# Mutating a minibinder against a bacterial DinB family protein

Target, a DinB family protein: MKTALLKLFDLQLTKLSTEISLYADEDALWKSTSSVPNSGGNLCLHLIGNLNHFIGATLGNSGYIRHRDDEFSLKGIAIKQLKAQIESTKQVIKKTIESLNDTDFDKTYPITVFGTEMTTTYFLIHLTGHLNYHLGQLNYHRRLIC

Starting minibinder: GELERFARLQRRMEEAAARYERVRHSADPDSAELDAIDDEMVAIVQQMMEVIDDGGFRELGVPEDQVFLMDKI

Predicted starting complex, target first:
């Protein structure tokens, strides 16, 4: 499980970094419309904030303080800066998951997110699904705007 | 279509996670079965990434029950 999760998050965050680099320009990355309210830049910030909160802070005690509203309201961050934040997030996830033992994976995840309890294993697998879902939205945003 | 294929892959991922948990917490966990489920999950995510590359999100929609869970975090 640990090796599989590390591989999945590395593949998916590498894909995220590639996807934001494929935008025609930085203005396109932050553009939104009434039919496409979440820009690719905001979806990228949301994924960074989500993973640093639920993995880094919650499991790794990183000290990360999430400001979820900023993930959807900030604009104009350079692609190079977002790529650096994605790489930092990859290292936080790697360090955190590598530090977990089998007992840590089998425990109830420390936060009740969906009104039900689940194992840390199950919730981490759910986070890979969340990452793929928003990767799809980000890819489609790029195809629509660019 | 492509959105339906992505949704099927997400359900297969949830089913694989549930099978992993059942085997992991059984009386005699089979490490080879656990490793095979791990490999299956990696393969599913790779297929999801192929659907994305093929433009499978041409409409900004996934089944509404999955959107509700994804938008909460």
């Amino acid at each position: 499980m640990k090796t599989a999760l590390l591989k999945l998050f590395d593949l998916q965050l590498t894909k995220l970094s590639t996807e934001i680099s494929l935008y025609a320009d930085e203005d396109a990355l932050w553009k939104s419309t009434s039919s496409v309210p979440n820009s690719g830049g905001n979806l990228c910030l949301h994924l960074i904030g989500n993973l640093n909160h639920f993995i880094g802070a919650t499991l790794g005690n990183s000290g990360y303080i999430r400001h979820r509203d900023d993930e959807f309201s900030l604009k104009g961050i350079a692609i190079k800066q977002l790529k650096a934040q994605i790489e930092s997030t990859k290292q936080v996830i790697k360090k955190t998951i590598e530090s977990l033992n089998d007992t840590d994976f089998d425990k109830t995840y420390p936060i009740t997110v969906f009104g039900t309890e689940m194992t840390t294993t199950y919730f981490l697998i759910h986070l890979t699904g969340h990452l793929n879902y928003h990767l799809g939205q980000l890819n489609y945003h790029r195809r629509l705007i660019c | 279509g492509e959105l339906e294929r992505f949704a099927r892959l997400q359900r297969r991922m949830e089913e694989a996670a549930a099978r992993y948990e059942r085997v992991r917490h059984s009386a005699d966990p089979d490490s080879a079965e656990l490793d095979a489920i791990d490999d299956e999950m990696v393969a599913i995510v790779q297929q999801m990434m192929e659907v994305i590359d093929d433009g499978g999100f041409r409409e900004l929609g996934v089944p509404e029950d999955q959107v509700f869970l994804m938008d909460k975090i």

All structures and effects described here came from computational prediction, and none was confirmed by experiment.

## 1. Y20D

Predicted binding after Y20D was worse than that of the parent, here the starting design. In the binder's first helix, Y20 had packed against target M1 and T121, whereas aspartate reached only M1. Binder A17 also lost contact with target Y122 and I125, suggesting that the large ring helped seat this helix.

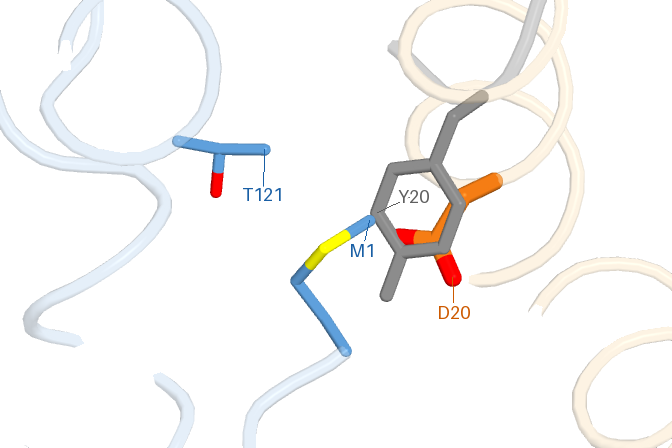
Y20D beside target M1 and T121, with the old side chain in gray, the new one in orange and target residues in blue. These views use one predicted model apiece and draw its polar contacts as dashes; some don't hold up in repeat predictions, and the text doesn't count them.

## 2. A17M/I52R

With A17M/I52R, the complex was predicted to be far less stable, and no reliable binding mode emerged. In the parent, A17 had rested against target Y122 and I125, and I52, in the second helix, against target L135, G136 and N139. Extra bulk at the first site or a charge at the second may have been responsible.

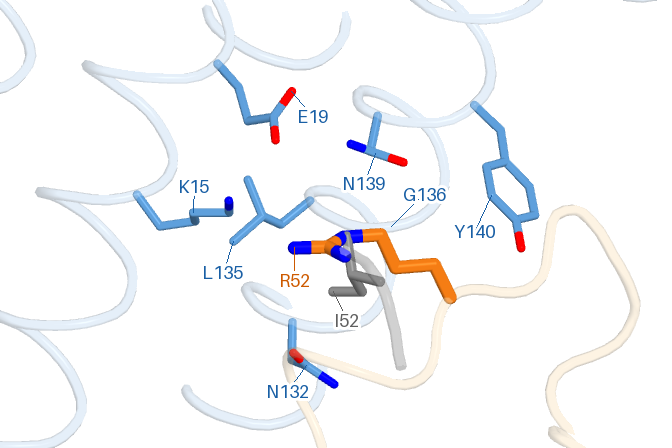
I52R amid target K15, E19, N132, L135, G136, N139 and Y140.

## 3. I52L/F57K

Swapped into the parent, I52L/F57K left predicted binding about the same. Binder L52 lost target G136 but packed against K15, L135 and N139, and its backbone hydrogen-bonded to N139 and R143. In the following binder loop, F57 had covered target G136 and Y140, while lysine only grazed R143. Gains and losses may have balanced, and neither mutation was kept.

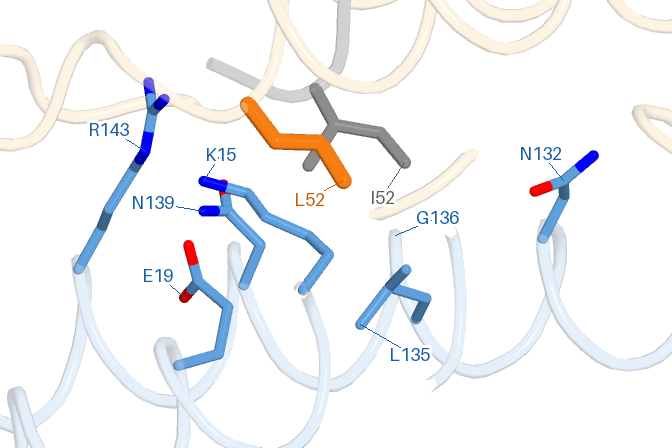
I52L with target K15, E19, N132, L135, G136, N139 and R143.

## 4. L60T/M70F

Between L60T/M70F and the parent, the predicted advantage went to the variant, which became the new parent. Both positions lay in binder loops. T60 gave up leucine's packing against target V36 and Y140. F70 lost a backbone hydrogen bond to target H130 but retained methionine's packing against H126, H130 and Y133, and added G129. A flat ring plausibly suited this aromatic patch, though the two mutations were not separated.

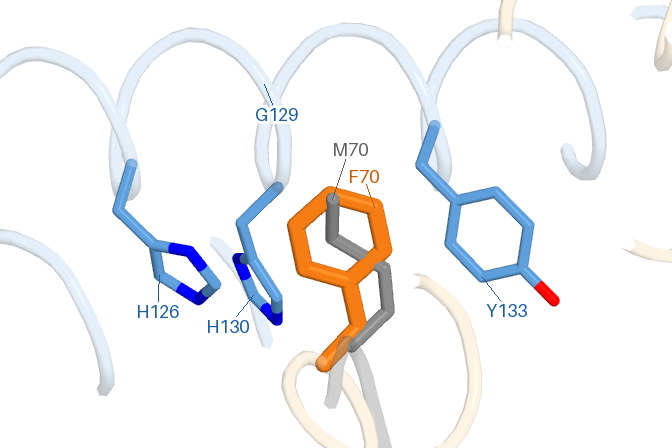
M70F against target H126, G129, H130 and Y133.

## 5. A17D

With A17D installed, the design was predicted to be a far inferior binder, and the model could not place it with confidence. The binder's alanine had sat against target I125. Aspartate probably brought a charge onto a nonpolar surface that could not compensate for the loss of its surrounding water.

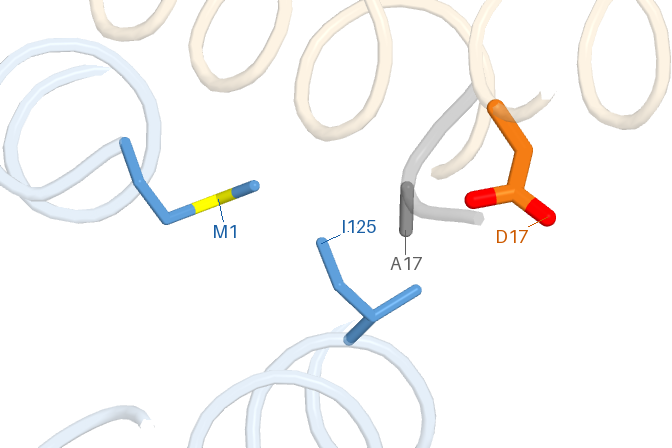
A17D laid onto the parent's pose, near target M1 and I125.

## 6. F6D

Once F6D was introduced, the modelled interaction persisted essentially unaltered. F6, early in the binder's first helix, had packed against target G129, N132 and Y133, while aspartate made no lasting contact. Farther along, binder E21 regained a hydrogen bond to target T119, which may have offset the loss. The parent stayed in place.

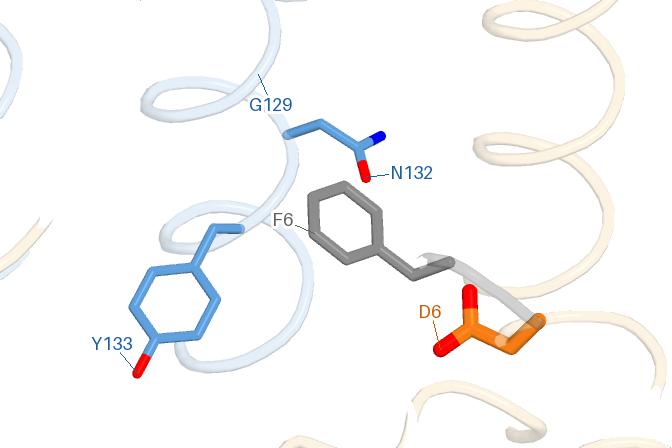
F6D near target G129, N132 and Y133.

## 7. M48P

Computed binding after M48P was far worse than the parent's, with no dependable placement on the target. Binder M48 had packed against target N132 from within the second helix. Proline lacks the backbone amide hydrogen that a helix needs, so it probably distorted a segment carrying several other interface residues.

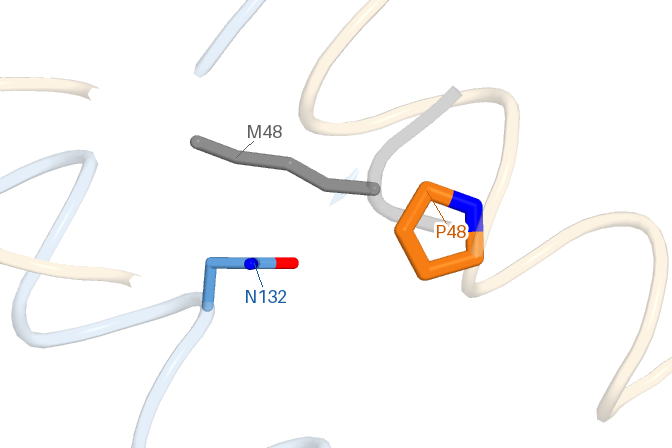
M48P next to target N132.

## 8. I52L

When the binder acquired I52L alone, the complex was expected to be far less stable, and its arrangement became uncertain. Isoleucine had fitted against target L135, G136 and N139. Leucine is similarly hydrophobic but branches farther from the backbone, so shape may have mattered. Its tolerance in design 3, alongside F57K and in an earlier parent, suggested that the surroundings mattered too.

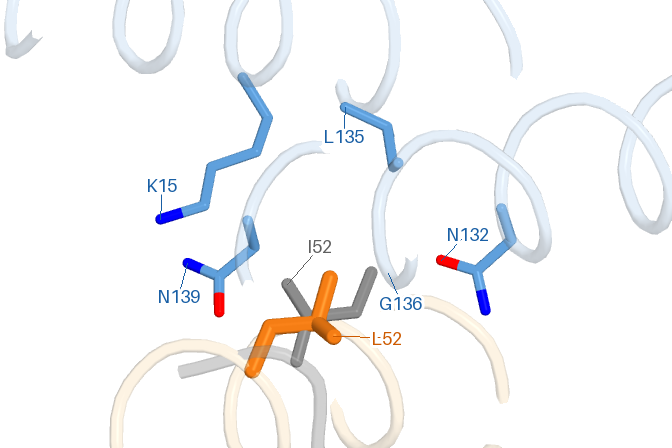
I52L among target K15, N132, L135, G136 and N139.

## 9. I52L/E59S

Placed in the parent, I52L/E59S severely impaired predicted binding, again leaving no trustworthy model of the complex. Binder E59, a loop residue, had only brushed target Q137. Replacing it with serine evidently did not make up for disturbing the packing of I52 against target L135, G136 and N139.

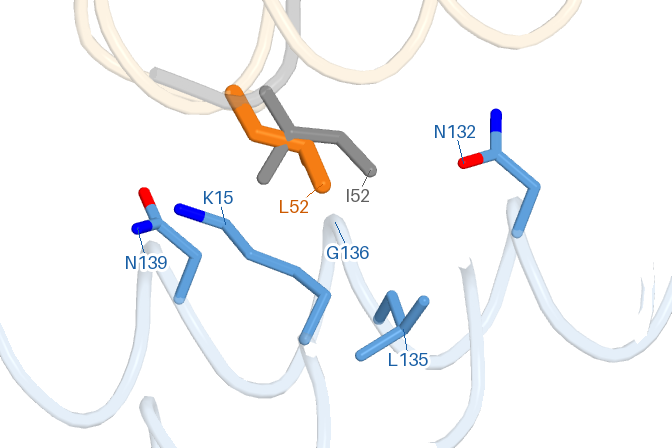
I52L, from the double mutant, with target K15, N132, L135, G136 and N139.

## 10. F6M/G56N

Comparing F6M/G56N with the parent gave the parent a large predicted advantage. Binder M6 traded the ring's packing for a glancing contact with target N132. Binder G56 had lain lightly against target G136, N139, Y140 and R143, but asparagine skimmed only R143. Since F6D had been tolerated, the loop may have needed glycine's flexibility, although a cost from methionine could not be excluded.

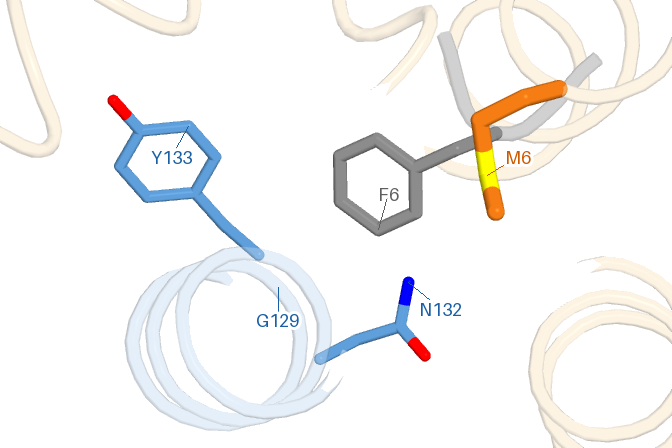
F6M near target G129, N132 and Y133.

## 11. L69G

With L69G installed, the design was predicted to be a superior binder, and it became the parent. The loop leucine had packed against target F114 and H126, which glycine scarcely reached, so local contacts did not explain the gain. A freer loop may have let the binder settle differently: its A17, Y20 and E21 recovered contacts with target Y122, T121 and T119, respectively.

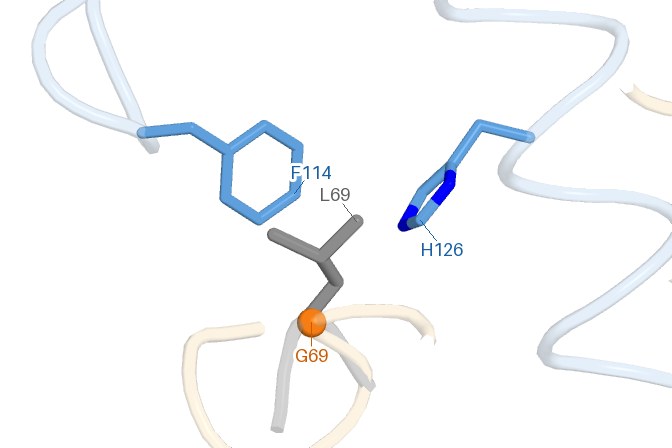
L69G beside target F114 and H126.

## 12. E14L/E21Q

Once E14L/E21Q was introduced, the predicted interaction held at about the same strength, and the pair was set aside. In the binder's first helix, L14 packed against target Y122 and H126, where glutamate had only grazed Y122. Binder Q21 kept the hydrogen bond to target T119 while shifting its packing from T121 to Y122, so that bond apparently needed no charge.

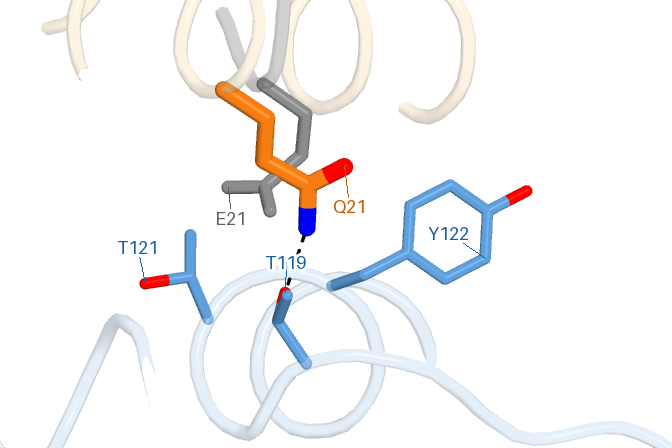
E21Q with target T119, T121 and Y122.

## 13. M49F/F68L

Predicted binding after M49F/F68L was on par with that of the parent, which was retained. On the binder's second helix, F49 kept methionine's contacts with target L11 and K15 and added Q12. On its third, L68 packed against target Y133 instead of brushing H126. These additions coincided with lost contacts at target T119, T121 and Y122, possibly cancelling any benefit.

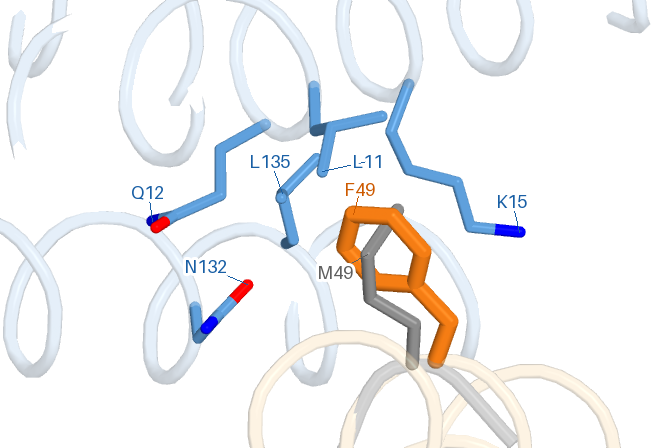
M49F near target L11, Q12, K15, N132 and L135.

## 14. A17V/G69A

With A17V/G69A, the modelled complex was about as stable as before, so neither mutation was carried forward. Binder V17 preserved the packing against target Y122 and I125, and binder A69 restored contact with target F114. Position 17 thus seemed to accept a slightly larger nonpolar group, in contrast to the charged aspartate.

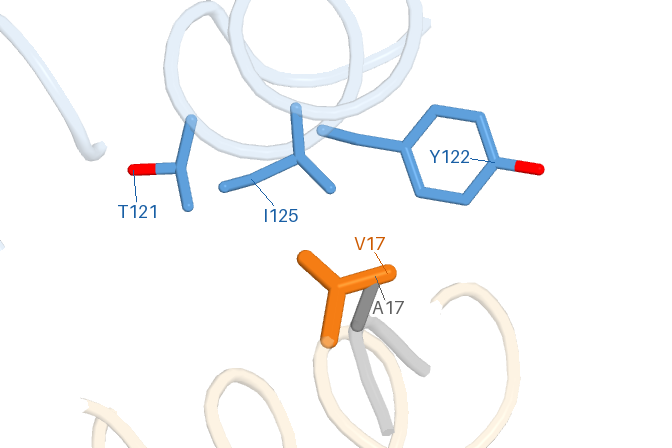
A17V against target T121, Y122 and I125.

## 15. E14L/M48E

Swapped into the parent, E14L/M48E boosted predicted binding, and both mutations were kept. Binder L14 made only light contact with target Y122 and H126. Binder E48 packed against target N132 as methionine had, but also hydrogen-bonded to it, as did the backbone of binder V45. Pairing a carboxylate with the asparagine's amide offered a plausible explanation, though M48E was never tested alone.

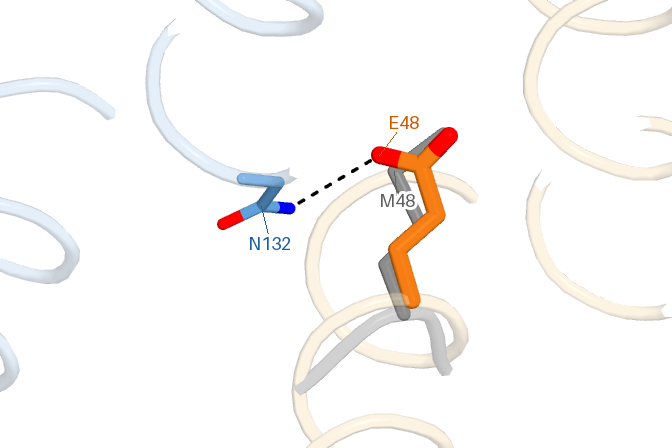
M48E next to target N132.

## 16. L14R/I52L

Set against L14R/I52L, the parent held a large predicted advantage. Binder R14 grazed target Y122 and no longer reached H126. Binder L52 gained backbone hydrogen bonds to target N139 and R143 but lost isoleucine's packing against N132 and G136. This fitted a shape preference at position 52, although the arginine may also have contributed.

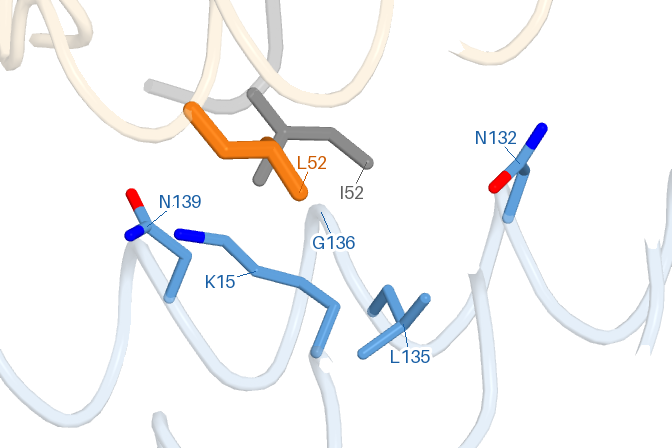
I52L surrounded by target K15, N132, L135, G136 and N139.

## 17. M49Y/F70M

With M49Y/F70M installed, the design was expected to be a far inferior binder. Binder Y49 kept its packing against target L11, Q12 and K15 and added hydrogen bonds to the backbone of L11 and Q12. Binder M70 picked up target F114 but lost G129 and Y133. Losing the ring could have explained the decline, as could fitting a hydroxyl into a tight site.

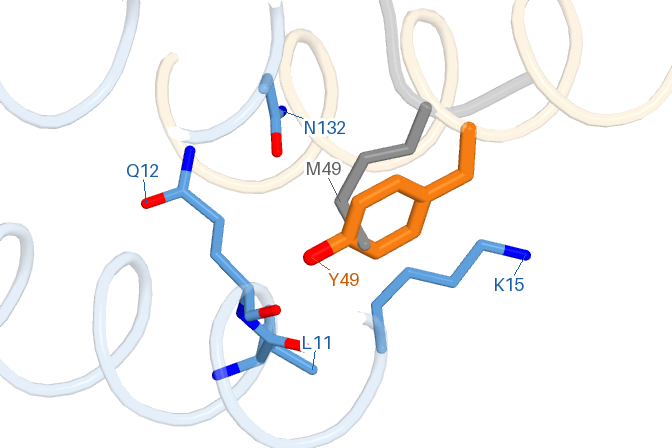
M49Y with target L11, Q12, K15 and N132.

## 18. F6M/D53N

Once F6M/D53N was introduced, the predicted interaction weakened. Binder M6 lost target Y133 and hardly reached N132. In the binder's second helix, N53 removed a like-charge approach to target E19 but reduced the salt bridge with target K15 to a hydrogen bond. That salt bridge may have been worth the repulsion, though F6M clouded the comparison.

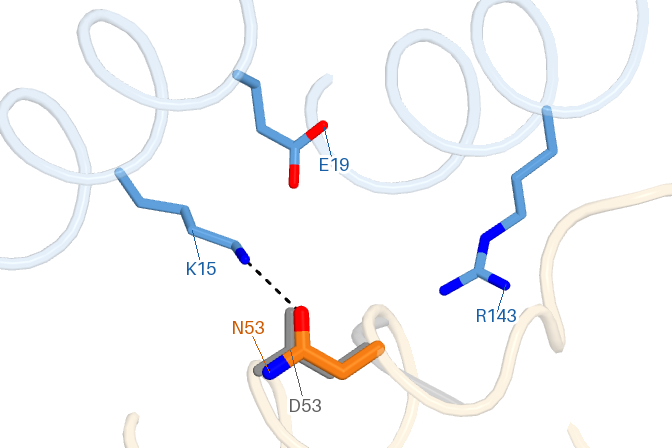
D53N near target K15, E19 and R143.

## 19. G56A/D65E

Computed binding after G56A/D65E was worse than the parent's. The backbone of binder G56 had hydrogen-bonded to target N139, whereas alanine held no consistent contact. In the binder's third helix, E65 packed against target Y133 just as aspartate had. Together with design 10, this suggested a preference for glycine at position 56, without isolating it.

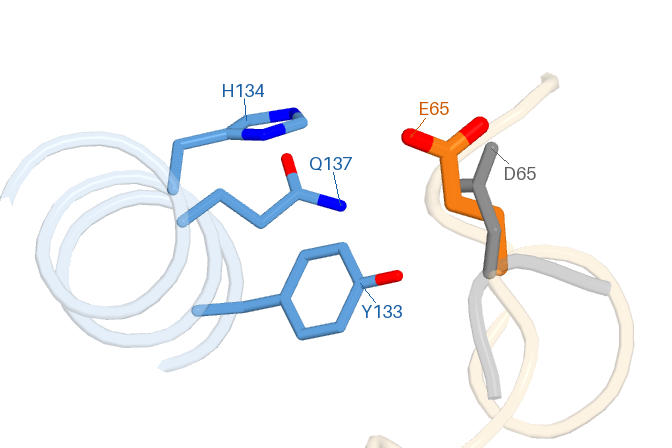
D65E beside target Y133, H134 and Q137.

## The final design and what the predictions favored

Design 15 was the best overall. It carried E14L/M48E/L60T/L69G/M70F and was predicted to bind far better than the starting design, with a confidently modelled interface.

Final sequence: GELERFARLQRRMLEAAARYERVRHSADPDSAELDAIDDEMVAIVQQEMEVIDDGGFRETGVPEDQVFGFDKI

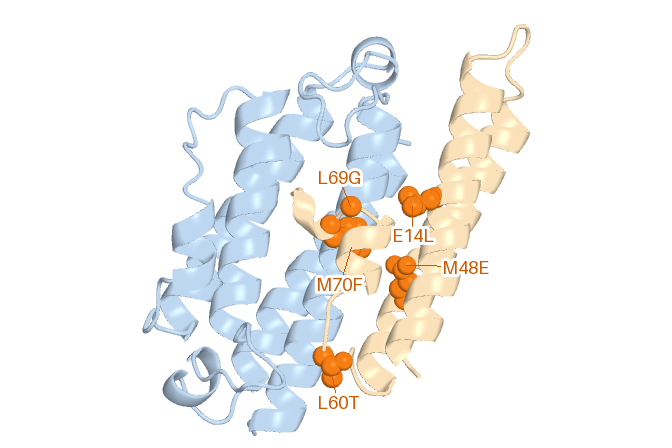
The final complex, with the target in pale blue, the binder in pale orange and side chains that differ from the start as orange spheres.

On the binder's first helix, the predictions favored a small nonpolar residue at position 17 against target Y122 and I125, and tyrosine at 20 against target M1 and T121. Aspartate was disfavored at both, yet tolerated at position 6. Position 21 could hydrogen-bond to target T119 with either glutamate or glutamine.

On the second helix, the best design placed a hydrogen-bonding glutamate at 48 facing target N132, a hydrophobic residue at 49 over target L11, isoleucine at 52 against target L135, G136 and N139, and aspartate at 53 paired with target K15. In the loops, the predictions favored glycine at 56, glycine or alanine at 69, and phenylalanine at 70 against target H126, H130 and Y133. Support for positions 48, 49, 53, 56 and 70 came largely from paired mutations and was therefore less certain.

The clearest things to avoid, according to the predictions, were a negative charge at binder position 17, proline at 48, and leucine at 52, which was tolerated only alongside F57K in the starting design.